The target, a DUF2218 domain-containing protein from Acidisoma: MTETVLTIAAGAEARWPTAMPARYMGQLCKHFAHRLRVTLNEKDGSIDFDTGRCVLQAESDVLVMRVEAVSEAELPRLQRVVLSHLQRFAFREMTEADLAAIAWVKA

The starting binder, a nanobody: QLQLVESGGGLVQAGGSLRLSCTASGSTLDMGWFRQGPGKEREFVAYIDLDGSDTYYADSVKGRFTISRDNAKNTLYLQMNSLKSEDTAVYYCAAEESVDSLELVWGKGTRVTVSS

In silico complex, binder last:
């Protein structure tokens, strides 16, 4: 099974305002690249989870995060995985209240 | 199950130095140090990624503390210089077992007391 295509059944997007979107995108991608397939360019990146993926875009003052999952039940887990790691890297500017306020819009 | 054991804590005069160690029972991914002072919530101190190339520090310790790791020995270090009374706390080692873990594995802590 050299080429497995995941069937995406659920997805959502969040936008997080930050002066350093490319820096946080890079930190996320570097972390997950230890075990997962990751692409990373200057303004975008992606992380392939076994049950979904995260697509990242570094806009001028916003980090855009799209999480896609194979099921409605898996989507919240992947969202939490991405956000918990983002908070770890962004601890100086992302409080727990900021984390809880991030709005996911279904895609 | 991964276990973490801290050592190296003790009593030290303000301005002094200590080096903390944390030995893991197996391989880890990212690791860090946290601390909890008297009557305070646990707070972040320092972080290091698997290959040691990325490190981050809380503002209160930046320039005074250095995190490092020796993966051949499964050991994390915290060199603490120019210690202040505000650094008095129980210091905890934390580690990530898998790249997508939602929870960290924690050690039992080692006490550091900085006296004036």
């Amino acid at each position: 099974m050299t080429e497995t295509v995941l069937t995406i059944a659920a997805g959502a997007e969040a936008r997080w305002p930050t002066a350093m979107p490319a820096r946080y995108m890079g930190q996320l991608c570097k972390h997950f690249a230890h075990r997962l397939r990751v692409t990373l360019n200057e303004k975008d990146g992606s992380i392939d989870f076994d049950t979904g993926r995260c697509v990242l875009q570094a806009e001028s003052d916003v980090l855009v995060m799209r999480v896609e999952a194979v099921s409605e039940a898996e989507l919240p887990r992947l969202q939490r995985v991405v956000l918990s790691h983002l908070q770890r890297f962004a601890f100086r500017e992302m409080t727990e209240a900021d984390l809880a306020a991030i709005a996911w819009v279904k895609a | 199950q991964l276990q973490l054991v801290e050592s190296g804590g003790g009593l030290v005069q303000a301005g002094g130095s200590l080096r903390l160690s944390c030995t893991a029972s197996g391989s880890t991914l990212d690791m860090g140090w946290f601390r909890q002072g008297p009557g305070k919530e646990r707070e972040f101190v320092a972080y290091i990624d698997l290959d040691g190339s990325d490190t981050y520090y809380a503002d209160s310790v930046k320039g005074r503390f250095t995190i490092s790791r020796d993966n051949a020995k499964n050991t994390l270090y915290l060199q603490m210089n120019s210690l202040k009374s505000e650094d008095t706390a129980v210091y905890y080692c934390a580690a990530e077992e898998s790249v997508d873990s939602l929870e960290l594995v924690w050690g039992k802590g080692t006490r550091v007391t900085v006296s004036s």

The site is mostly helical and rich in basic residues. The target presents Lys30, Arg35, Arg77, Arg80, Arg88 and Arg92, alongside His31, His34, His85 and nonpolar residues such as Phe32, Val81 and Phe89. All structures and effects on binding here are computed rather than measured, so they may be mistaken.

Each variant mutates the baseline, the best binder so far, and replaces it only by outranking it. Numbering is sequential along each chain and follows no antibody scheme.

What happens when Y56S and L102W are made together?

Prediction: The modelled interface deteriorates sharply. In the baseline, binder Tyr56 hydrogen-bonds to target Gln27, and binder Leu102 rests against target Arg80 and Val81. The variant cannot be placed reliably. Serine may be too short or tryptophan too bulky, but the two effects are inseparable.

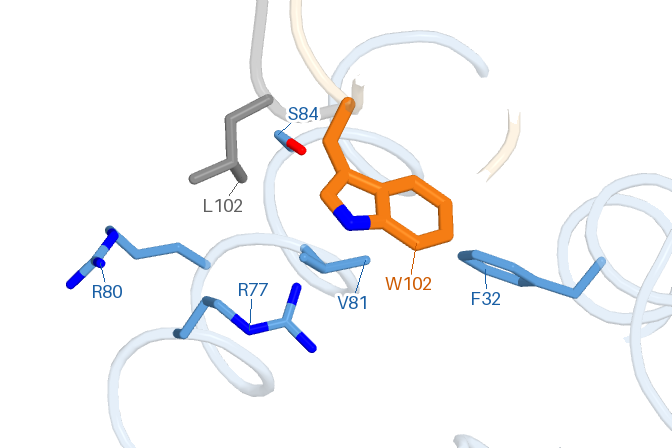
L102W, overlaid on the baseline pose near target Arg77, Arg80 and Val81, with the old side chain gray, the new one orange and target residues blue. The close-ups each come from a single predicted structure, whose polar contacts are dashed; the description keeps to bonds found in a majority of the models.

How does L29D with L50W fare?

Prediction: The modelled interface improves, and both mutations enter the baseline. Binder Leu29 only grazes target His34 and Arg35, whereas Asp29 hydrogen-bonds to His34. Binder Trp50 lies against that same histidine, as leucine does, but offers a broad aromatic face. Either mutation could supply the gain.

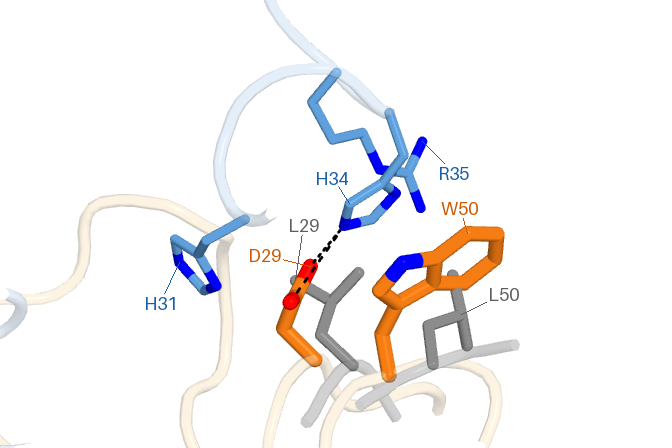
L29D and L50W beside target His31, His34 and Arg35.

What about D30N combined with L102D?

Prediction: The modelled interface is about as good as before, so the baseline stays. Binder Asn30 preserves the hydrogen bond to target His31, while binder Asp102 keeps leucine's packing and adds a salt bridge to target Arg80. The mutations may cancel, or each may matter little.

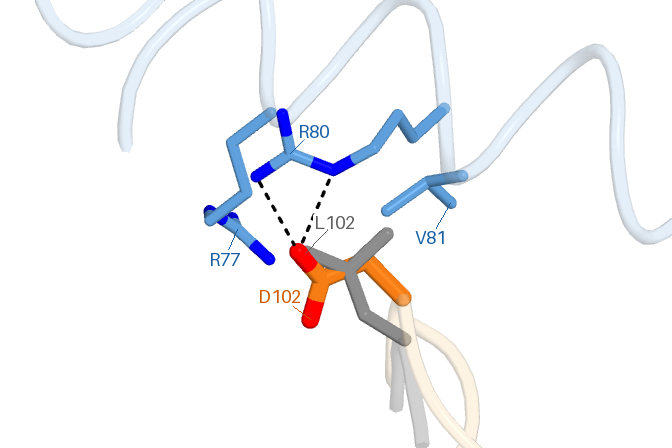
L102D among target Arg77, Arg80 and Val81.

What do D30G and W50Y do as a pair?

Prediction: They make the modelled interface deteriorate severely, leaving no dependable binding pose. Glycine has no side chain to bond with target His31, and tyrosine offers target His34 a smaller ring system than tryptophan. Either loss might be responsible.

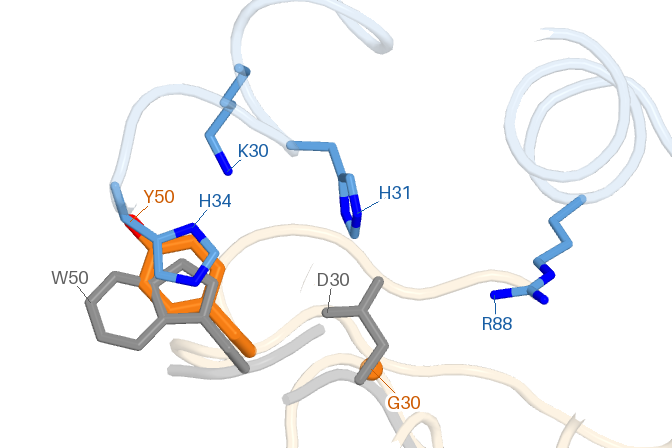
D30G and W50Y with target Lys30, His31, His34 and Arg88.

How does the binder respond to E96M?

Prediction: Its modelled interface deteriorates greatly. Binder Glu96 hydrogen-bonds to target His85 and forms a salt bridge with target Arg88; with methionine, no convincing pose emerges. Methionine is similarly long but uncharged, which suggests that the carboxylate is what counts.

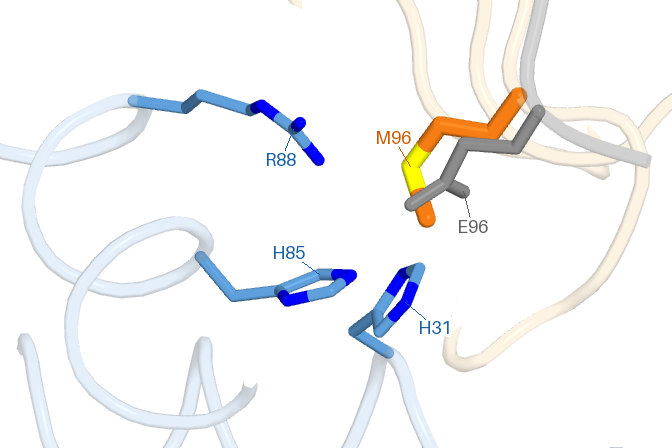
E96M near target His31, His85 and Arg88.

What follows from W50G?

Prediction: A steep deterioration of the modelled interface. Glycine removes the ring that lies against target His34, and the binder's placement becomes uncertain. Lost packing is a likely cause, though added backbone flexibility could contribute.

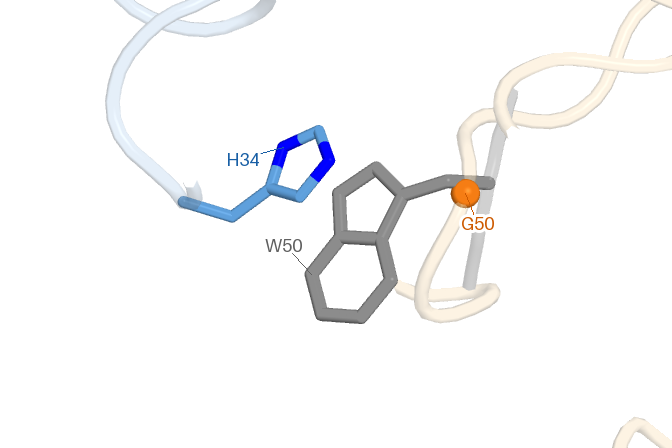
W50G next to target His34.

Where does Y56A with V99Y leave the design?

Prediction: The modelled interface holds roughly level, and neither mutation is kept. Binder Ala56 gives up target Gln27 and Phe89 but still touches Phe91. Binder Tyr99 retains valine's backbone hydrogen bonds to target His31 and His85 and its packing against Phe32, Arg35 and Leu36, which may explain the tolerance.

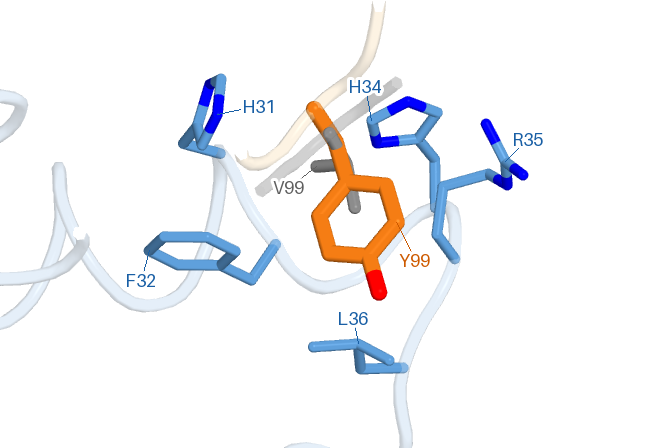
V99Y with target His31, Phe32, Arg35 and Leu36.

What is the effect of Y47F?

Prediction: The modelled interface improves, and Phe47 joins the baseline. Both rings sit against target Arg88, so the contacts do not explain the gain. Perhaps dropping the hydroxyl avoids the cost of partly burying a polar group.

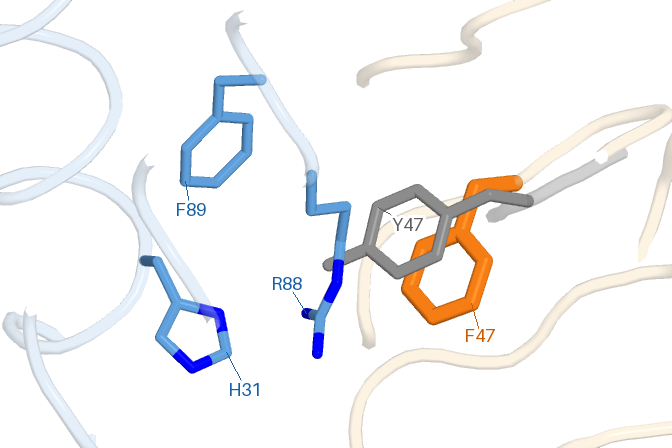
Y47F near target His31, Arg88 and Phe89.

How does V99I compare?

Prediction: Here the modelled interface deteriorates sharply. Binder Ile99 still touches target His31, Phe32 and Arg35, but loses valine's backbone hydrogen bonds to His31 and His85. Farther away, binder Asp49 and Tyr57 lose their bonds to target Lys30 and Arg92, respectively. Since the larger tyrosine is tolerated alongside Y56A, shape seems a likelier problem than size.

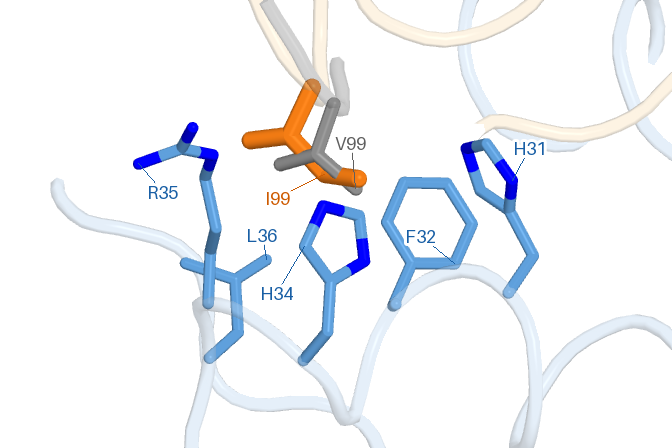
V99I beside target His31, Phe32, His34 and Arg35.

What does D49L do?

Prediction: The modelled interface deteriorates. Binder Asp49 forms a salt bridge with target Lys30, whereas leucine merely brushes target Phe89, apparently too little to replace a charge pair.

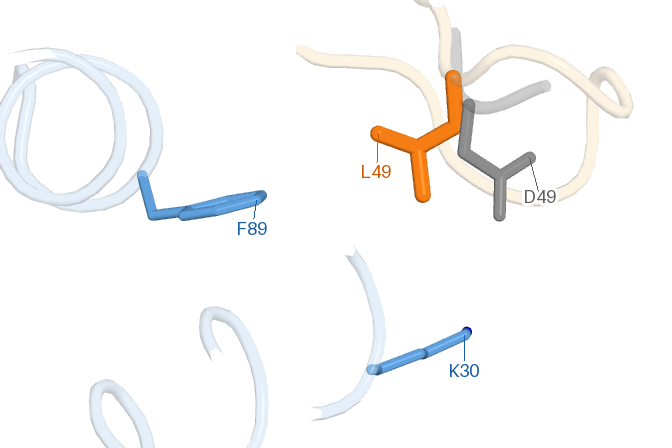
D49L with target Lys30 and Phe89.

What if D29S accompanies L102K?

Prediction: The modelled interface deteriorates heavily, with no trustworthy pose. Serine may miss aspartate's hydrogen bond to target His34, and lysine would bring positive charge toward target Arg77 and Arg80. Both explanations are plausible, and neither is isolated.

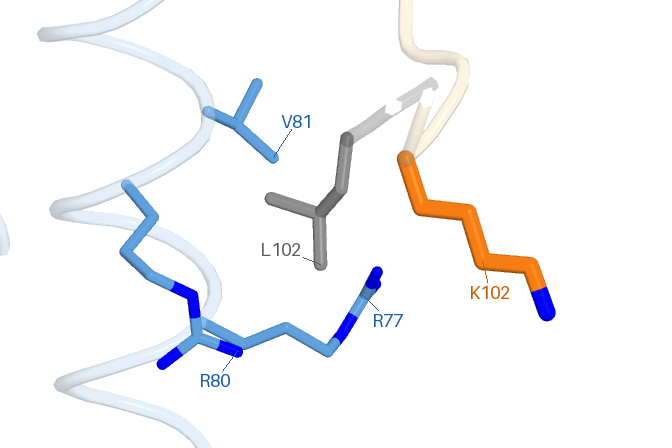
L102K, overlaid on the baseline pose, with target Arg77, Arg80 and Val81.

How do Y56L and S98R fare together?

Prediction: With this pair the modelled interface improves, and both are carried forward. Binder Leu56 keeps tyrosine's contact with target Phe89 and adds one with Arg88. Binder Ser98 has no consistent partner, while Arg98 sits near target Arg77, normally an unfavorable meeting of charges. The added packing is the easier explanation, but neither mutation can be credited alone.

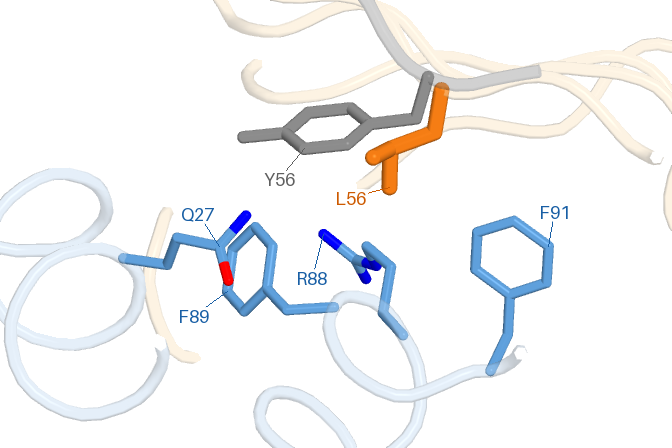
Y56L near target Gln27, Arg88, Phe89 and Phe91.

What does L102D do on its own?

Prediction: It improves the modelled interface and becomes part of the baseline. Like leucine, binder Asp102 contacts target Arg80 and Val81, but it also reaches Arg77 and forms a salt bridge with Arg80. Binder Asp100 gains a salt bridge and a backbone hydrogen bond to target Arg77, although binder Val99 loses its bond to target His85. D30N may mask this benefit in the earlier pairing, though the baselines also differ.

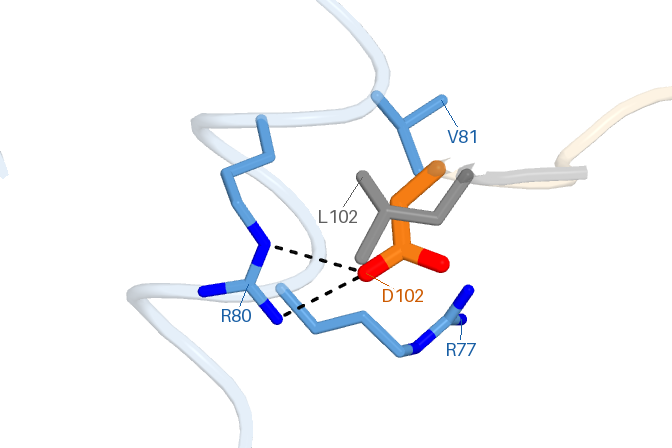
L102D beside target Arg77, Arg80 and Val81.

What comes of W50D plus L56M?

Prediction: The modelled interface deteriorates. Binder Asp50 trades packing against target His34 for a salt bridge with Arg35, while binder Met56 extends leucine's contact with target Arg88 to Phe89 and Phe91. Losing tryptophan may outweigh these additions, in line with W50G, though methionine could share the blame.

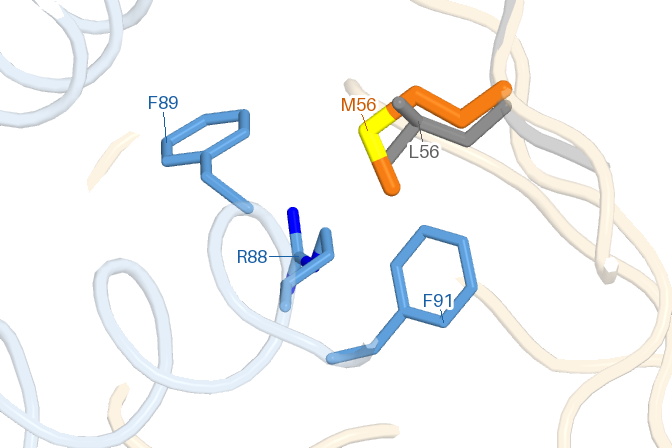
L56M with target Arg88, Phe89 and Phe91.

And D29T together with E96W?

Prediction: The deterioration of the modelled interface is large, and the binder cannot be positioned with confidence. The variant removes the acid that bonds to target His34 and the one that engages target His85 and Arg88. Judging by E96M, the second loss could be enough.

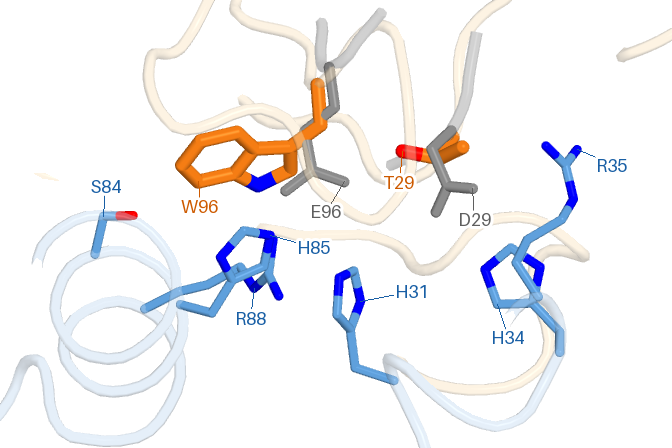
D29T and E96W near target His34, His85 and Arg88.

What changes with D100E and D102P?

Prediction: The modelled interface deteriorates. Binder Glu100 keeps aspartate's charge but loses its bonds to target Arg77 and its packing against target Phe49. Binder Pro102 gains a backbone hydrogen bond to target Ser84 but forfeits the salt bridge to Arg80. Losing both charge pairs probably contributes.

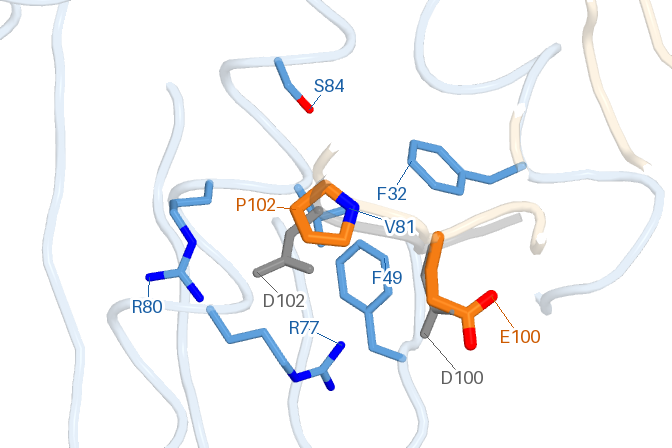
D100E and D102P with target Phe49, Arg77, Arg80 and Ser84.

How does V99A with S101G turn out?

Prediction: This variant's modelled interface deteriorates. Binder Ala99 makes backbone hydrogen bonds to target His31 and His85, but keeps only Arg35 of valine's packing partners. Binder position 101 makes little contact either way, and binder Asp100 loses its salt bridge to target Arg77 and approaches the like-charged target Asp50. Reduced packing, a looser loop or both may be at work.

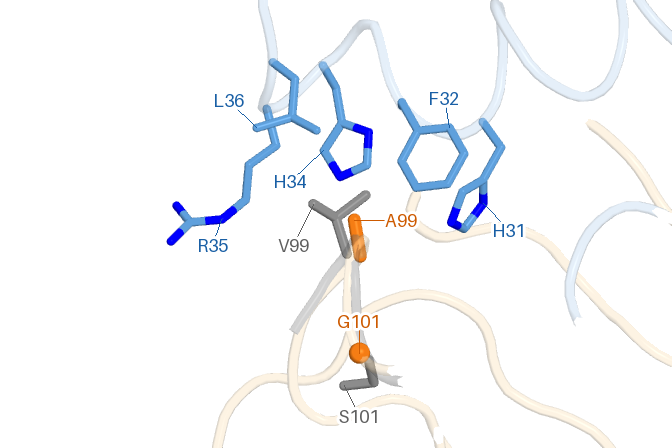
V99A and S101G with target His31, Phe32, Arg35 and Leu36.

The best design overall carries L29D, Y47F, L50W, Y56L, S98R and L102D. Its interface is modelled with confidence and is greatly improved over the start.

Its sequence: QLQLVESGGGLVQAGGSLRLSCTASGSTDDMGWFRQGPGKEREFVAFIDWDGSDTLYADSVKGRFTISRDNAKNTLYLQMNSLKSEDTAVYYCAAEERVDSDELVWGKGTRVTVSS

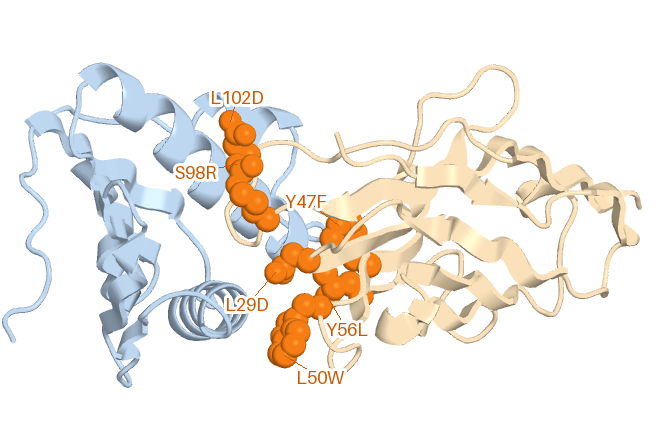
The final complex, with the target pale blue, the binder pale orange and side chains that differ from the start as orange spheres.

Against this target, the predictions favor well-placed acids. Binder Glu96 pairs with target Arg88, and binder Asp100 and Asp102 with target Arg77 and Arg80. Binder Asp29 and Asp30 hydrogen-bond to target His34 and His31, while binder Asp54 and Asp59 meet target Lys30 and Arg92. Aspartate is also preferred to leucine at binder position 49, although its salt bridge is absent from the final model.

For packing, the predictions favor binder Trp50 against target His34, binder Phe47 and Leu56 against target Arg88, and binder Val99 among target His31, Phe32, Arg35 and Leu36, with a backbone hydrogen bond to His31. They disfavor removing the binder's acid at 96, stripping the side chain at 50 or putting isoleucine at 99. Less certainly, because the evidence comes from paired mutations, they also argue against glycine at 30, alanine at 99, a longer acid at 100, and lysine, tryptophan or proline at 102.